Side-chain replacements in a minibinder against a DUF4142 protein

The target was a DUF4142 domain-containing protein from Hyphomicrobiales, or possibly one domain of it.

Target sequence: MKFSNLSVVAFSVALTVQPLMAQEMKPKPAGDAAPMMAMDKPTFVKTVTSANEFEIRSSELAKQNADQAGIKSAADMIIADHRKAGDKLKATLEAKDSAPAEPVKLAPKHQKMLDQLQAARGKDFDMLYLDIQAQAHMEAVGLFRTYAGSGDDQSLVGFAKETLPSLETHLGHVKMLIAEQP

Starting binder, 67 residues: QFKGGYISPDELLEAYKDFRDQGLPDEEFYDFLVEYFPDATEEQIDFAARLWEENKELFEWLYRRSQ

Here is the predicted structure of the unmutated complex.
């Protein structure tokens, strides 16, 4: 449902007389662990497993194919940290009598992005990688904040809280690299 | 679509692209989100708005790259 659809004549007459003017941007500050939205363990584990493997595989491609040394350096850090995060997730699941993380099957979204990166070279690779890493790390920060604030498995809440600083550091590096682009 | 938790960065990016195409000032984005996601709770909108506020330069980069 978009503006035009919600502007059904009877209701839109009342609302369209009031323009979409600047109103104070008033996000209620989410506290650091504020429960924004509940998320369950299966959804969190499935999502993190695919995203983490994607970060490793896409950054391995960046090591091989990126032109910019700064991008290769960020890729090294991302690989190391996401391997550590993957090992920690696996250990957390095994310690809770959960089934071990199994061979990773990338979600279709992640496989599509990986295929696009595999086909890109040079400057096109660098820009696509930065686009992807910006989106992926914003998603990861959002996901981990959500689970850390309202997750249903306390060991995985701990994992999310422990891992979140690394994800925020990665996002900061991506911002720096993007600011350096012409 | 945000059922089952939160407004995803993908959905937020699409909202941002539409917002940016209208040329509205940043101060209008929160109210834009409320109208763009009429089924969202206040907590879902606040989360999305905070993500945008913290990452404005990334949203602008992604918008420009999509043009």
């Amino acid at each position: 449902m978009k503006f035009s659809n919600l502007s059904v004549v009877a209701f839109s007459v009342a609302l369209t007389v009031q323009p979409l003017m600047a109103q104070e941007m008033k996000p209620k500050p989410a506290g650091d662990a504020a429960p924004m939205m509940a998320m369950d363990k299966p959804t969190f584990v499935k999502t993190v497993t695919s995203a983490n493997e994607f970060e490793i595989r896409s950054s391995e491609l960046a090591k091989q194919n990126a032109d910019q040394a700064g991008i290769k350096s960020a890729a090294d850090m991302i690989i190391a940290d996401h391997r550590k995060a993957g090992d920690k997730l696996k250990a957390t699941l095994e310690a809770k009598d959960s089934a071990p993380a199994e061979p990773v099957k990338l979600a279709p979204k992640h496989q599509k992005m990986l295929d696009q990166l595999q086909a890109a070279r040079g400057k096109d690779f660098d820009m696509l990688y930065l686009d992807i890493q910006a989106q992926a790390h914003m998603e990861a920060v959002g996901l981990f904040r959500t689970y850390a604030g309202s997750g249903d498995d306390q060991s995985l809440v701990g994992f999310a809280k422990e891992t979140l600083p690394s994800l925020e550091t990665h996002l900061g590096h991506v911002k720096m690299l993007i600011a350096e682009q012409p | 679509q945000f059922k089952g938790g939160y407004i995803s960065p993908d959905e937020l990016l699409e909202a941002y692209k539409d917002f940016r195409d209208q040329g509205l000032p940043d101060e209008e984005f929160y109210d834009f989100l409320v109208e763009y996601f009429p089924d969202a709770t206040e907590e879902q909108i606040d989360f999305a708005a905070r993500l945008w506020e913290e990452n404005k330069e990334l949203f602008e980069w992604l918008y420009r790259r999509s043009q």

The site lay mostly on target helices, where nonpolar M127, A134, M138, L171 and I178 sat among charged D131, E139, R145 and K175. The binder met this surface chiefly with its third helix. All structures and binding outcomes here were predicted by computation, and none came from an assay. Each mutant was made from the parent sequence, meaning the best design up to that point, and compared with it.

1. All told, the D46M/W52I/E57Q mutant was predicted to bind far more weakly than the parent sequence. All three replacements lay in helix 3. D46 had rested against target P27 and K28, hydrogen bonding to the K28 backbone, and W52 had covered target M25. Neither M46 nor I52 kept a lasting contact, while Q57 stayed on target K175 and added a backbone hydrogen bond. The losses plausibly outweighed that gain, and the parent sequence was retained.

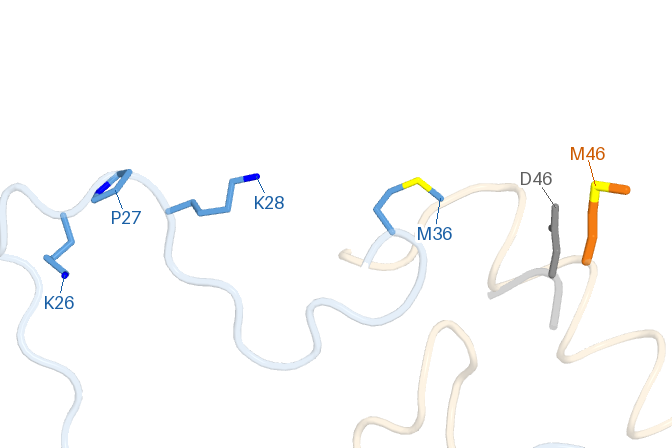
D46M near target P27 and K28, with the old side chain gray, the new one orange and target residues blue. Here and below, any dashes link polar atoms that lie close in one sampled model; the text goes by what most predictions agree on, which may be fewer bonds.

2. Versus the parent sequence, G5A/D21N/E57P was predicted to be the stronger binder. In the N-terminal loop, G5 had only grazed target M37, whereas A5 formed a backbone-to-backbone hydrogen bond with it. Alanine is less flexible than glycine and may have steadied the loop. Position 21 in helix 1 stayed off the target, and P57 gave up the contact with target K175. Their separate contributions were unknown, and all three were carried forward.

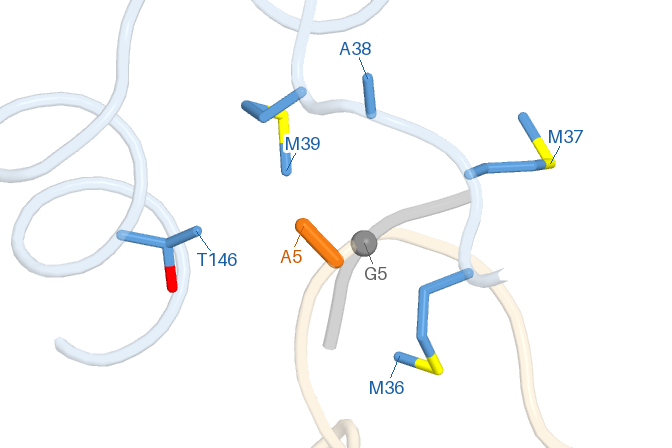
G5A beside target M36, M37, A38 and M39.

3. Per the model, binding after P9I/E11D moved upward. In helix 1, I9 kept proline's contacts with target M138 and E139 and added a backbone hydrogen bond to E139, which fits with isoleucine having the amide hydrogen that proline lacks. D11 merely brushed target N5. As the binder resettled, its Y6 packed against and hydrogen bonded to target E139, its L13 reached target Q135, and its D10 and R50 no longer sat close to like charges. Both replacements joined the parent sequence.

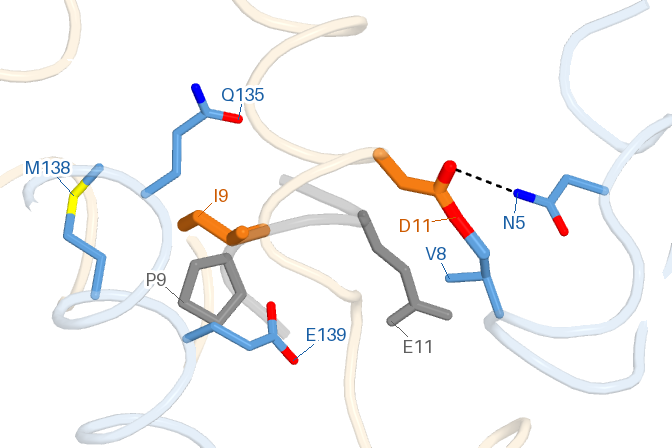
P9I/E11D with target N5, Q135, M138 and E139.

4. R50K was predicted to leave complex formation essentially unaffected. This helix 3 arginine had skimmed target K28, and the lysine skimmed target R145 instead. The positive charge was preserved and neither side chain was much engaged, which probably explained the tie. The replacement was not kept.

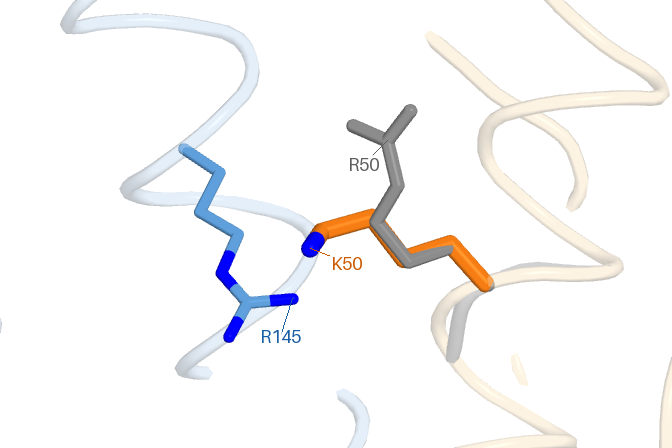
R50K near target R145, with the old binder overlaid on the new pose.

5. Overall, the E35R mutant was computed to bind about as well as the parent sequence. In helix 2, a faint contact with target V17 gave way to packing against target L20. Binder P38 also met target P27, but binder R50 came close to the like-charged target R145. These changes may have cancelled or simply mattered little, and E35 stayed.

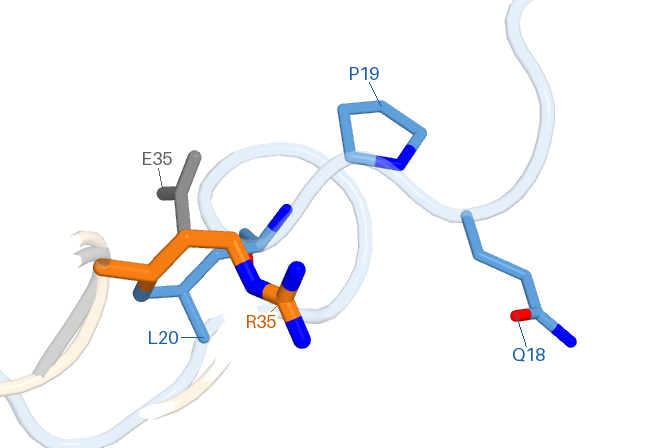
E35R near target Q18, P19 and L20, with the old binder overlaid on the new pose.

6. Against the parent sequence, F2Y/L24F/L62F was modelled as the weaker binder. Loop residue Y2 kept target T43 and added M39, while position 24 remained out of contact. In helix 3, F62 spread from target D131 and Q135 onto A134 and M138, and its binder neighbor L58 exchanged target L171 for I178. The ring may have crowded a patch that L58 already served, so wider contact need not mean better fit. The mutant was set aside.

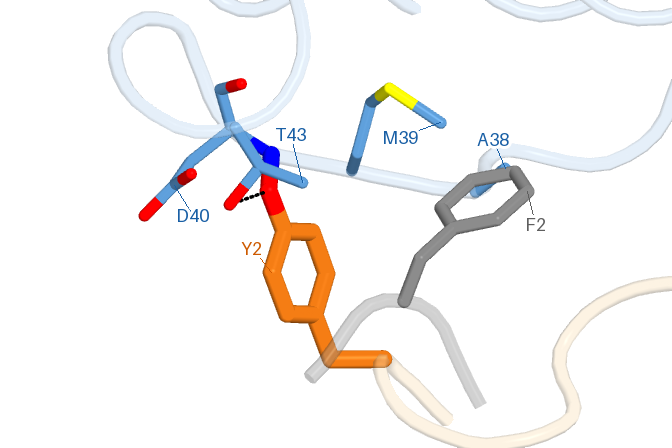
F2Y near target M39 and T43, with the old binder overlaid on the new pose.

7. In the model, binding after D10A/N55D moved downward. Alanine removed the salt bridge from binder D10, in helix 1, to target K109. In helix 3, D55 gained a salt bridge to target K175 but lost asparagine's packing against target M138 and K175. Binder E54 also lost its backbone hydrogen bond to K175, and binder F47 and L58 lost some packing. The new charge pair apparently could not repay all this, and neither replacement was kept.

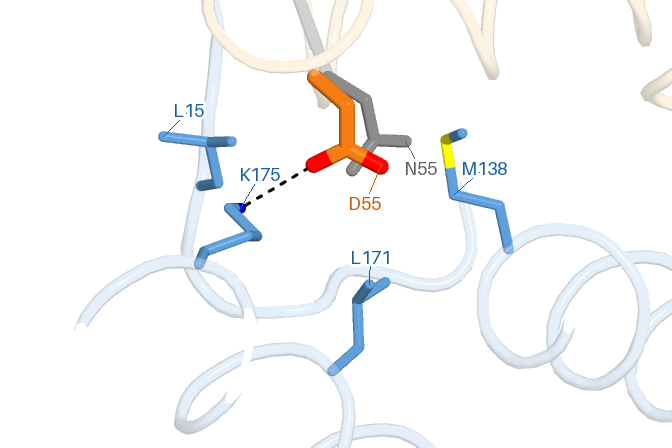
N55D among target M138, L171 and K175, with the old binder overlaid on the new pose.

8. F19L was predicted to favor complex formation. Neither phenylalanine nor leucine at this helix 1 position made lasting contact with the target, so the contacts did not explain the gain. The smaller side chain might have altered the binder's own packing and hence its seating on the target. L19 entered the parent sequence.

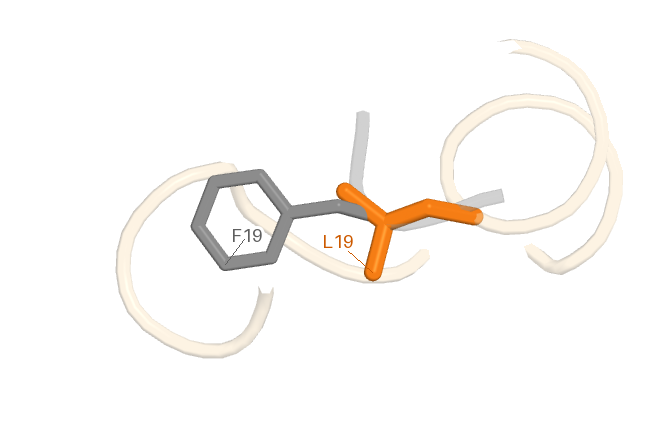
F19L, with no target residue near enough to be drawn.

9. Taken as a whole, the E54A/F59Y mutant was expected to bind far more weakly, and it could not be placed reliably on the target. In helix 3 of the parent sequence, E54 formed a salt bridge with target R145 and a backbone hydrogen bond to target K175, while F59 lay against target M138. Removing the charge or adding a hydroxyl to a nonpolar contact could each have been costly. Both replacements were dropped.

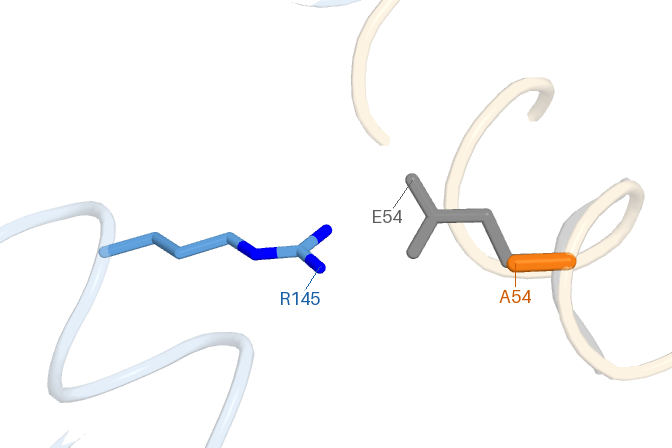
E54A near target R145, with the mutant overlaid on the earlier design's pose.

10. Versus the parent sequence, L51I/L62N was predicted to be the weaker binder. Position 51 in helix 3 made only glancing contact before and after. L62 had leaned on target D131 and Q135, but polar N62 scarcely reached Q135, and binder Y6 lost its hold on target E139 and T146. Together with mutant 6, this suggested that leucine suited position 62, although neither mutant tested it alone. The parent sequence stood.

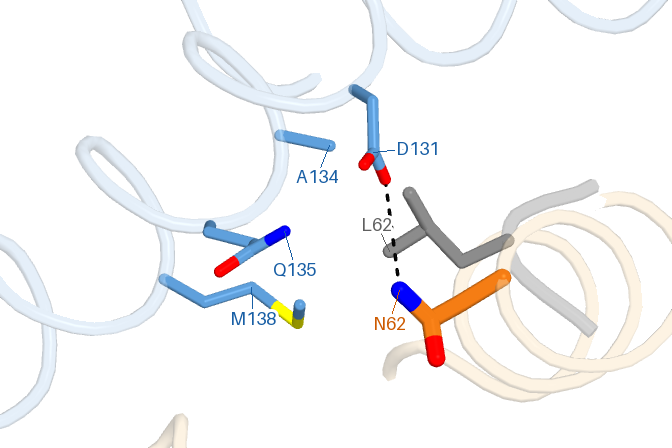
L62N facing target D131, A134, Q135 and M138.

11. Per the model, binding after E27R/L58F moved sharply downward. Position 27 in helix 2 stayed clear of the target. L58, in helix 3, had nestled among target A134, M138, L171, K175 and I178, whereas F58 lost L171 and K175 and picked up Q135. Binder W61 also lost its hydrogen bond to target D131. The aromatic ring was probably a poor match for this hollow, and the mutant was discarded.

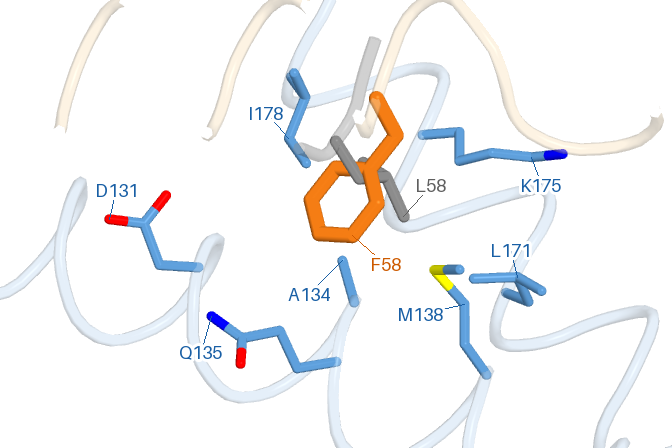
L58F among target A134, M138, L171, K175 and I178.

12. S8T/I9Y/L51F was predicted to strongly disfavor complex formation. Loop residue T8 lost serine's slight contact with target E139, and F51 gained packing against target M138 and V141. Y9 extended to target Q135 but lost the backbone hydrogen bond to E139, while binder Y6 came away from target E139 and G142. Added bulk at position 9 or 51 may have displaced the loop. None of the three was kept.

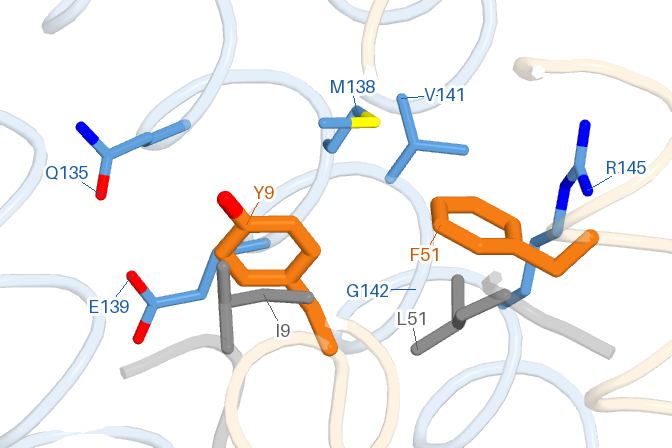
I9Y/L51F with target Q135, M138, E139 and V141.

13. All told, the I9F/W61R mutant was computed to bind far more weakly. F9 kept the backbone hydrogen bond and reached target Q135, but binder Y6 again lost target E139, and binder D10 drew near that like charge. In helix 3, R61 turned tryptophan's hydrogen bond with target D131 into a salt bridge, yet gave up target I178 and Q181. Either the new ring at 9 or the missing one at 61 could have been responsible. The parent sequence was retained.

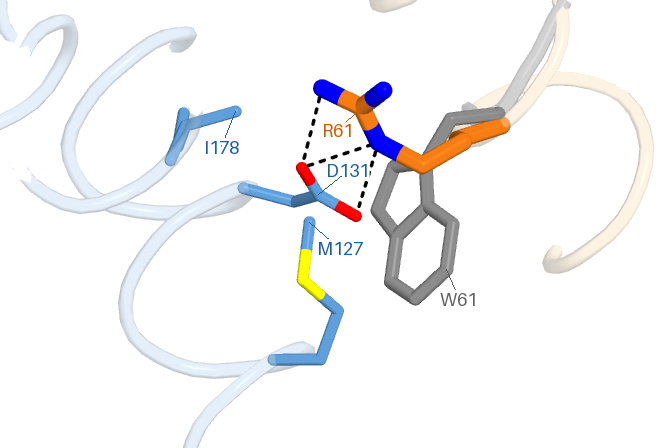
W61R near target M127, D131 and I178, with the old binder overlaid on the new pose.

14. Compared with the parent sequence, R50Q was modelled as a roughly equal binder. R50 had no persistent contact here, and Q50 only grazed target R145. With lysine and now neutral glutamine both tolerated, the charge at this position seemed to matter little. R50 stayed.

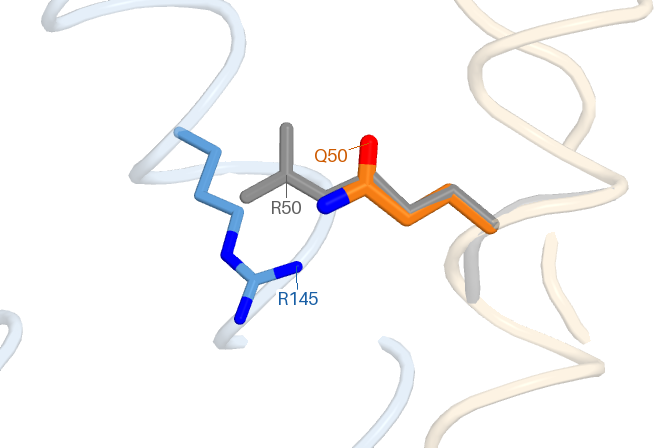
R50Q near target R145, with the old binder overlaid on the new pose.

15. In the model, binding after I9Y alone moved steeply downward. As in mutant 12, tyrosine reached target Q135 but lost the backbone hydrogen bond to target E139, and binder Y6 left target E139 and G142. Binder D10 also approached the negative E139. This replacement was thus enough by itself for a large predicted loss, probably because its bulk disturbed the arrangement around E139. I9 was retained.

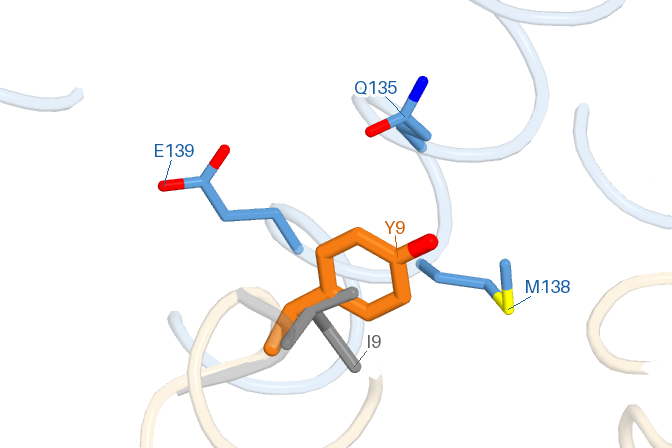
I9Y near target Q135, M138 and E139, with the old binder overlaid on the new pose.

The best design overall was mutant 8, which carried G5A/P9I/E11D/F19L/D21N/E57P and was predicted to bind far better than the starting binder.

Final sequence: QFKGAYISIDDLLEAYKDLRNQGLPDEEFYDFLVEYFPDATEEQIDFAARLWEENKPLFEWLYRRSQ

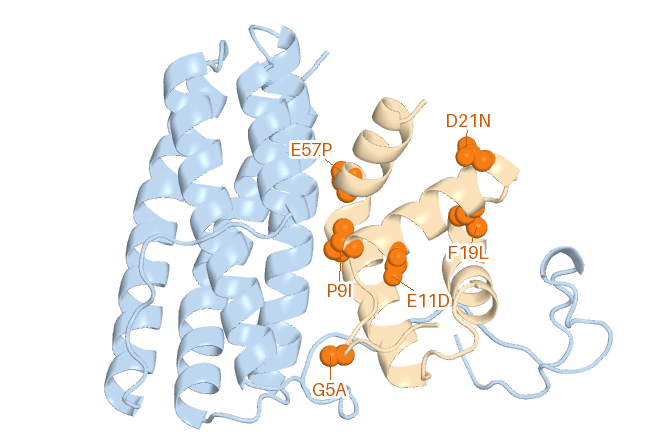
The final complex, with the target pale blue, the binder pale orange and side chains that differ from the start as orange spheres.

For this target, the predictions favored a nonpolar face on binder helix 3, with F47 on target G142 and R145, L58 and F59 around target M138, W61 reaching target M127 and I178, and L62 against target D131 and Q135. Polar partners bordered that face. Binder D10, E54 and R65 formed salt bridges with target K109, R145 and D131, respectively, and neutral N55 hydrogen bonded to target K175. Most of these binder positions were changed only in combination, and F47 and R65 not at all, so their individual importance remained an inference.

Near the binder's N-terminus, the predictions favored alanine at 5 and isoleucine at 9, with both Y6 and the I9 backbone hydrogen bonded to target E139. Away from the interface they preferred leucine to phenylalanine at 19, while positions 35 and 50 were indifferent to the replacements tried. They disfavored tyrosine at 9 most clearly, and also mutants that put phenylalanine at 9, 58 or 62, removed the acids at 10 or 54, or traded packing at 55 or 61 for a new salt bridge.